# Exploring a minibinder interface, variant by variant

The target is a DUF2642 domain-containing protein from Paenibacillaceae.

Target sequence: MDFSEILATFIGRTVEIIQTNQFLQGQLRSATDGFITVEVVSSNYIPTSQVVTVLNESISFVRILPL

Starting binder sequence: EKKYLLIYFFMSPEQFQKLVELYKKNPEAAEEYLRSLLKIFKERAKEYGSEVSEEELEEMIREIRRAVEEAIKNPKALDAFYIFRLAEKLANQ

Modelled complex:
Amino acid sequence: MDFSEILATFIGRTVEIIQTNQFLQGQLRSATDGFITVEVVSSNYIPTSQVVTVLNESISFVRILPL
Amino acid sequence: EKKYLLIYFFMSPEQFQKLVELYKKNPEAAEEYLRSLLKIFKERAKEYGSEVSEEELEEMIREIRRAVEEAIKNPKALDAFYIFRLAEKLANQ
């Protein structure tokens, strides 16, 4: 299985991603042949979520957190 | 805290290949780069309430180093994008 196929099995899981010294934590929304999307919740006062696109080639590490 | 649940980690094929090439040119620099990445990862994960133990980091380093050595010996054997499945080991005990 390739990288994107393996990541696709974890859609819905919380992931931690390092890319170019940027840390992201959120729910894995999609995984395709060039990028993934992660839903990140960012507000203490007004809960908001944002879907962030991450290029696979920029990913240094992805960790799949326990359920 | 539930530390014995299923946990995986992955490097993208592109980033892994860059690490392999760096290791070929200058192994000491490659080790420093890898450790700096994992240090940043540990510090940032802690800010989000996610602990990464020193033992876990050292296992990640060993598995990545082994994968790099394998990729150098046999370039077709590994475009490794996941190197370590800690929780799967624990589940098999």

All structures and binding effects here come from computation, not from experiment.

## I40F

Binder I40, in the second helix, rests against target I18. What does a larger, aromatic phenylalanine do here?

Result: The substitution is predicted to be harmless but no help, so the starting design remains the current lead. The ring keeps target I18 and reaches Q22, apparently adding little.

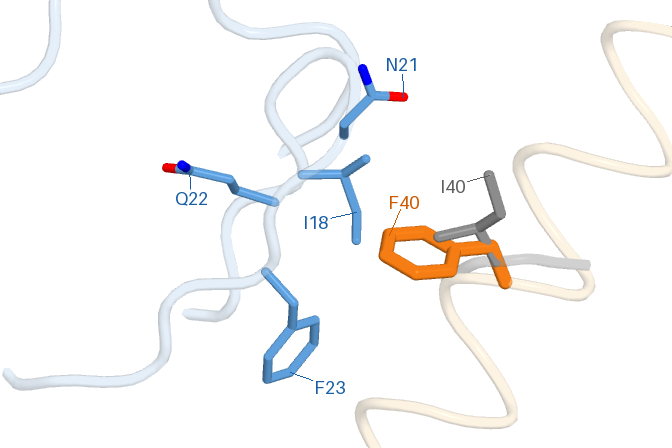
I40F beside target I18 and Q22, with the old side chain gray, the new one orange and target residues blue. Throughout, dashed lines are the polar contacts of just the one model drawn; the discussion ignores those that don't recur across predictions.

## I7F, F41L and S50T

Binder loop residue I7 touches target R63, helical F41 covers target E16, I18, F23 and R63, and loop residue S50 hydrogen-bonds to target E16 and R63. How does reshaping all three play out?

Result: Predicted binding is stronger, and this variant becomes the current lead. F7 stays on target R63, while L41 meets target E16, F61 and R63. T50 bonds to target E16, holds R63 through a backbone hydrogen bond and touches L65. Threonine's extra methyl may improve packing, but credit cannot be divided among the substitutions.

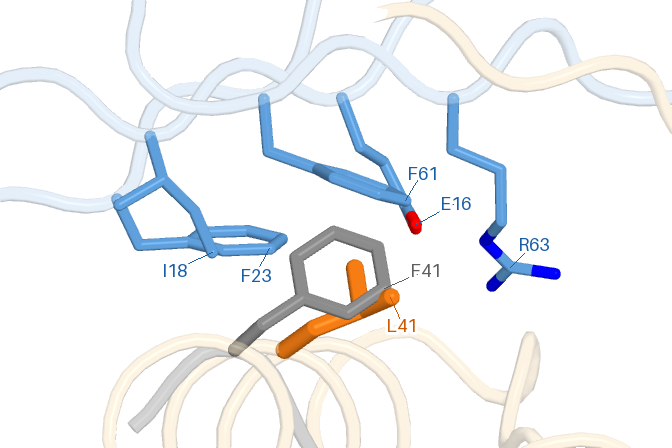
F41L among target E16, I18, F23, F61 and R63.

## I40Y, L41E and Y82I

Binder I40 now touches target I18 and N21, L41 touches target E16, F61 and R63, and Y82, in the fourth helix, has no regular partner. What follows from tyrosine, glutamate and isoleucine, respectively?

Result: The combination is expected to hurt badly and is dropped. The binder cannot be placed reliably. A negative charge between target E16 and hydrophobic F61 is one plausible cause.

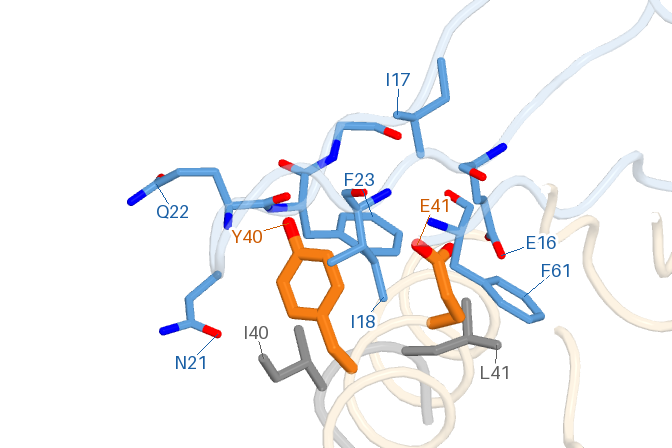
L41E and I40Y overlaid on the earlier pose, near target E16, I18 and F61.

## R44V

Binder R44, in the second helix, lies against target F23. How does a compact hydrophobic valine compare?

Result: The predicted effect is strongly negative, and R44 stays. No dependable binding arrangement emerges. Valine may be too short to cover the ring, and its branching suits helices poorly.

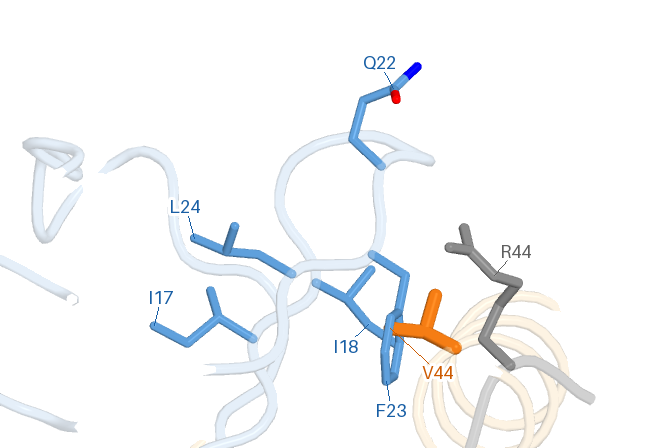
R44V superimposed on the earlier pose, near target Q22 and F23.

## Y8R, F10D and L38M

Binder strand residues Y8 and F10 pair with the backbones of target I64 and V62 and together cover target I6, F10 and I64. Binder L38 touches target F61. What happens with two charges in the strand and methionine at 38?

Result: Predicted binding is far weaker, and the current lead stands. The variant has no trustworthy placement, possibly because burying charges against a hydrophobic patch is costly.

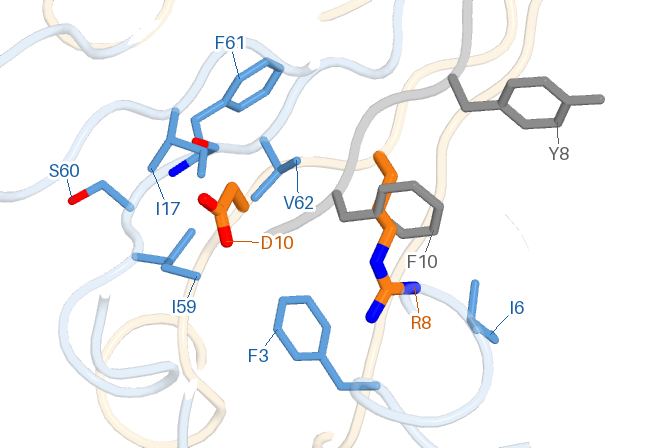
Y8R and F10D laid onto the earlier pose, near target F3, I6 and V62.

## L37Y

From the second helix, binder L37 contacts target I18, S60 and F61. What does tyrosine make of this spot?

Result: It is predicted to be very harmful, so leucine is kept. With no reliable complex to inspect, a reasonable guess is that the long, rigid ring crowds a snug site.

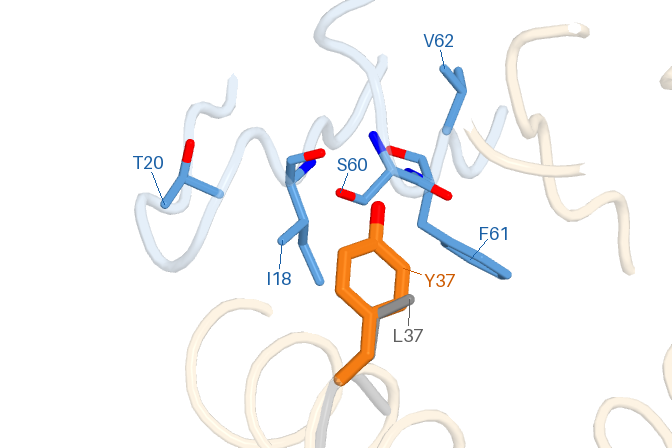
L37Y overlaid on the earlier pose, beside target I18, S60 and F61.

## R44M, Y48E and Y82H

Binder R44 and Y48 share target F23, with Y48 also reaching target Q25, while binder Y82 lacks a steady contact. How do methionine, glutamate and histidine fare?

Result: Together they are expected to hurt greatly, and none is retained. The binding geometry becomes uncertain, perhaps because two side chains covering target F23 change at once.

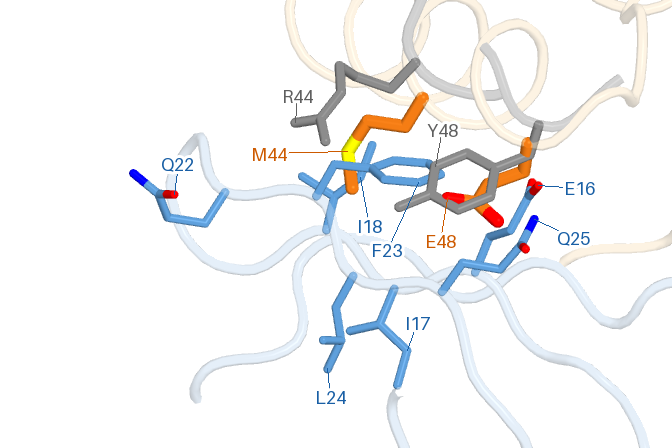
Y48E and R44M placed on the earlier pose, near target F23 and Q25.

## F7E, Y8R, E14L and T50V

Binder F7 touches target R63, Y8 covers target F10 and I64, and E14, in the first helix, meets target E57. Binder T50 bonds to target E16 and R63. What if all four change in charge or polarity?

Result: Predicted binding weakens sharply, leaving the current lead in place. No clear docking arrangement appears. Losing the ring at 8 or the hydroxyl at 50 could contribute.

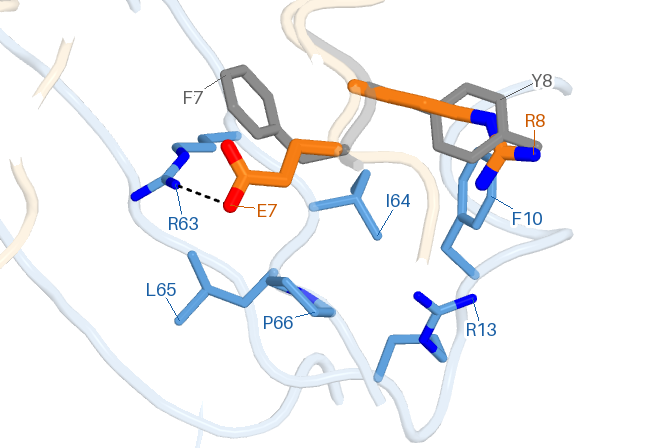
Y8R and F7E near target F10, R63 and I64.

## I40F, Y48K, E51P and F84Q

Binder I40 contacts target I18 and N21, and Y48 contacts target F23 and Q25. Binder loop residues E51 and F84 have no lasting partners. What does phenylalanine at 40 do in this company?

Result: The set is predicted to be helpful and becomes the current lead. F40 spans target I18, N21, Q22 and F23, K48 keeps tyrosine's partners, and Q84 remains unengaged. Target R63 gains a backbone hydrogen bond from binder P51, a salt bridge with E56 and packing from M60. Proline may steady the loop. Since I40F alone is neutral in the starting design, the gain probably involves other substitutions.

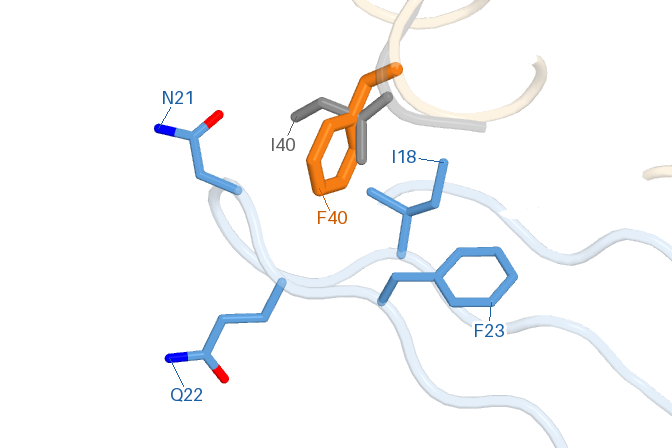
I40F against target I18, N21, Q22 and F23.

## T50A

Binder T50 now hydrogen-bonds to target E16, Q25 and, through the backbone, R63, while touching target L65. What comes of trimming it to alanine?

Result: The predicted effect is large and negative, so T50 remains. The complex no longer takes a convincing shape. Alanine retains the backbone, which suggests that threonine's hydroxyl and packing matter.

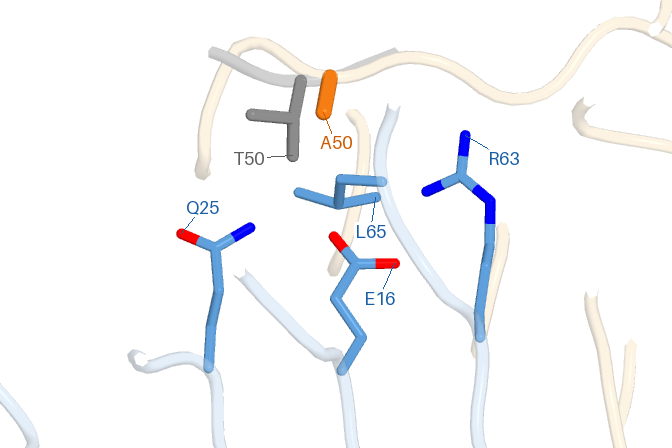
T50A near target E16, Q25, R63 and L65.

## L37S, K48Y, V52Q and E56A

Binder L37 touches target I18 and F61, and K48 touches target F23 and Q25. Binder V52 and E56 hold target R63 by packing and a salt bridge, respectively. Where do these four substitutions leave the design?

Result: Its predicted binding is much weaker, and the variant is discarded. S37 retains only target F61, while Y48 keeps lysine's partners. Q52 merely grazes target R63, which loses its salt bridge and its bond to binder P51. A looser hold on that arginine is a likely contributor.

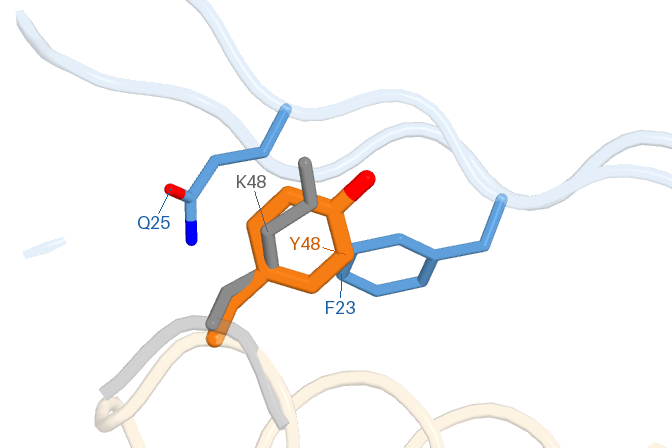
K48Y beside target F23 and Q25.

## Y82L

Binder Y82, in the fourth helix, makes no consistent target contact. Does leucine change anything?

Result: The predicted effect is neutral, and the current lead keeps tyrosine. L82 brushes target I6 while binder I83 leaves it, and binder M11 settles against target F61. These small shifts may cancel out.

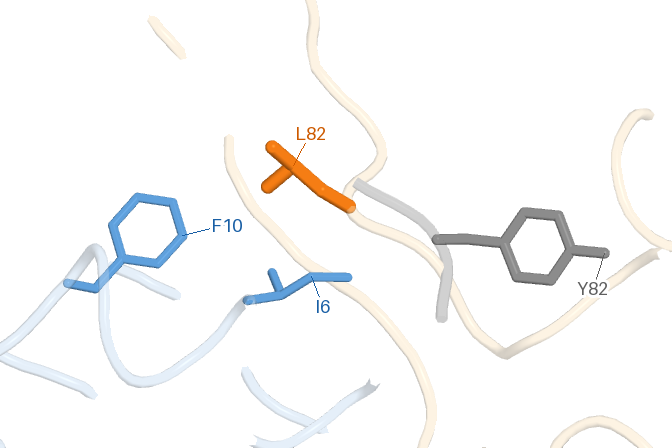
Y82L near target I6 and F10, with the old binder laid onto the new pose.

## M11F, P13T, L41M and T50H

Binder M11 skims target F3, S60 and F61, and P13 rests on target F3. Binder L41 contacts target I18, F61 and R63, while T50 bonds to target E16, Q25 and R63. How does this mix fare?

Result: It is predicted to be highly harmful and is set aside. F11 meets target F61 and M41 preserves leucine's contacts, but T13 loses target F3 and H50 keeps only target L65. Binder P51, V52 and E56 also release target R63, so disruption of the polar network seems a likely cause.

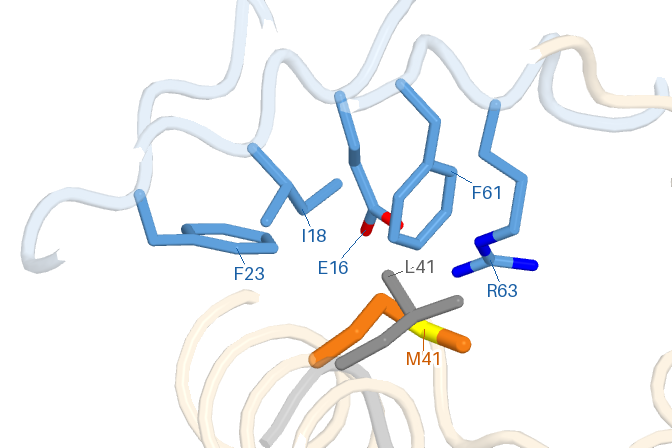
L41M among target I18, F61 and R63.

## A45S

Binder A45, in the second helix, sits just within reach of target E16, F23 and R63. What does adding a hydroxyl do?

Result: Serine is expected to help, and the variant becomes the current lead. S45 hydrogen-bonds to target E16 and R63, probably because it is small enough to fit while offering both a donor and an acceptor. Farther away, binder M11, Y82 and L86 gain contacts with target F61, I6 and M1, respectively, while binder F10 leaves target L7 and binder I83 leaves target I6.

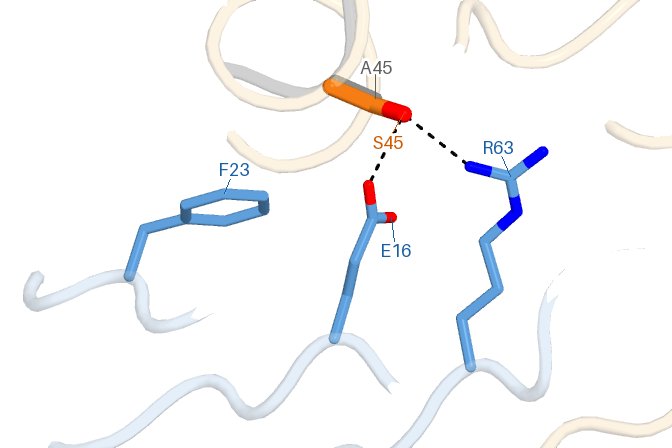
A45S beside target E16, F23 and R63.

## Y8F, R44F, V52A and K89Q

Binder Y8 and K89 both touch target F10, with Y8 also pairing with target I64. Binder R44 lies on target F23, and V52 on target R63. What follows from shedding a hydroxyl, two charges and valine's branches?

Result: Predicted binding falls steeply, and the current lead is unchanged. F8 and F44 keep the old contacts, but Q89 disengages and A52 scarcely reaches target R63. Binder P51 loses its bond to that arginine, and F40 leaves target F23. These losses may outweigh new packing by binder F10 on target F3 and L7.

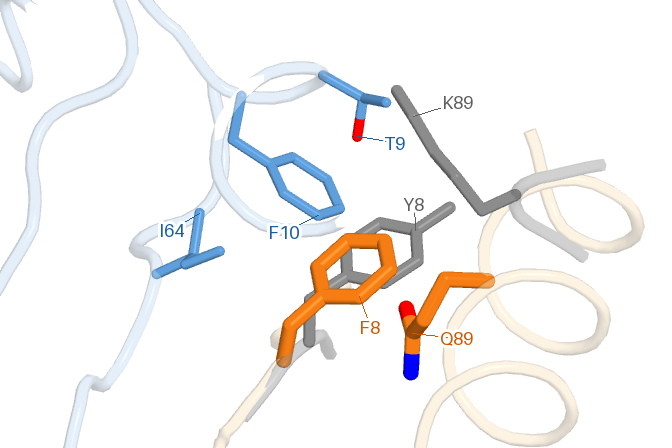
Y8F and K89Q near target T9, F10 and I64.

## F9L, F10P and K48Y

Binder F9 touches target F61, while binder F10 covers target I6, F10 and I64 and pairs with V62. Binder K48 contacts target F23 and Q25. What do leucine and proline in the strand bring, alongside tyrosine at 48?

Result: The predicted effect is negative, so none is carried forward. L9 now faces target F3 and I6, P10 faces target F61 while still bonding to V62, and Y48 keeps lysine's contacts. Binder Y8 loses its pairing with target I64, suggesting that proline distorts the strand.

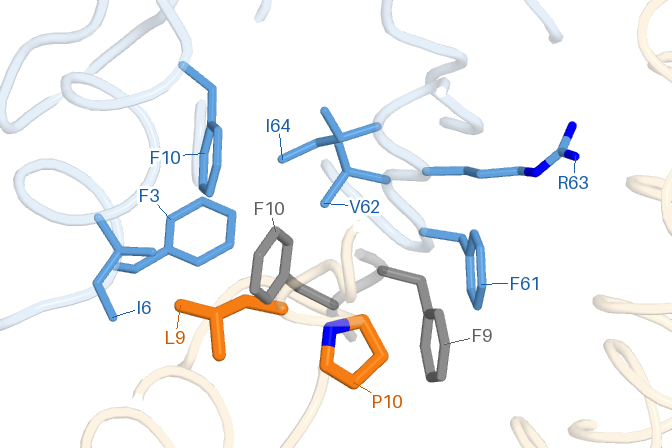
F10P and F9L near target F3, I6, F61 and V62.

## F10V, Y23A and R44K

Binder F10 covers target I6, F10 and I64, and R44 lies on target F23. Binder Y23, in the first helix, has no steady target partner. How do three smaller side chains compare?

Result: They are expected to hurt, and the current lead stays. V10 still pairs with target V62 but contacts target F3, I6 and L7. K44 retains target F23, A23 remains unengaged, and binder L86 loses target M1. Reduced coverage of target F10 and I64 may matter, though the other substitutions could contribute.

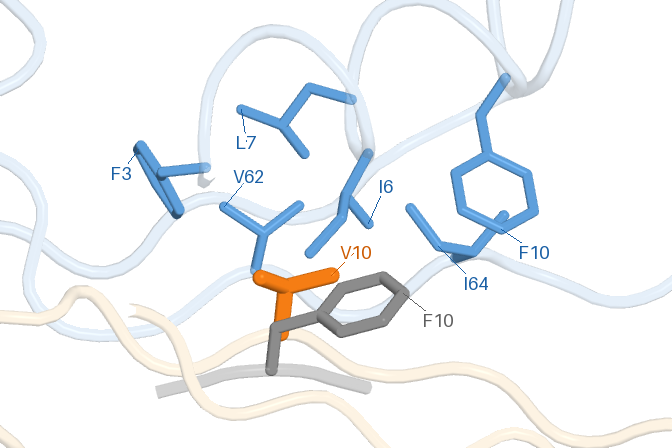
F10V among target F3, I6, L7, F10, V62 and I64.

## What this target wants from a binder

The best design is the A45S variant, which also carries I7F, I40F, F41L, Y48K, S50T, E51P and F84Q. Its predicted binding is far stronger than the starting design's, and its interface is modelled with confidence.

Final binder sequence: EKKYLLFYFFMSPEQFQKLVELYKKNPEAAEEYLRSLLKFLKERSKEKGTPVSEEELEEMIREIRRAVEEAIKNPKALDAFYIQRLAEKLANQ

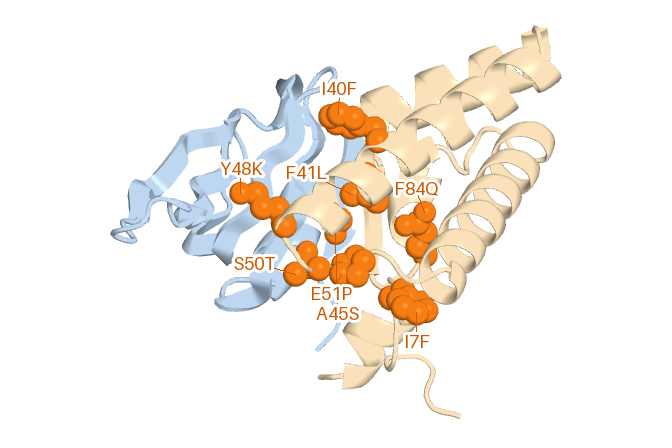
The final complex, with the target pale blue, the binder pale orange and side chains that differ from the start as orange spheres.

The predictions favor a binder strand paired with target V62 and I64, with aromatic residues at 8 and 10 covering the hydrophobic patch of target I6, F10 and I64. Binder F9 and leucines at 37, 38 and 41 surround target F61, while binder F40 and the long side chains of R44 and K48 cover target F23.

They also favor a polar network around target E16 and R63: small hydroxyl-bearing residues at binder positions 45 and 50, supported by the backbone of P51, packing from V52 and the charge of E56.

Single substitutions argue against tyrosine at binder position 37, valine at 44 and alanine at 50, whereas 82 tolerates leucine. Combined variants suggest, less directly, avoiding charges at 8, 10 and 41, proline in the strand, and changes that loosen the hold on target R63.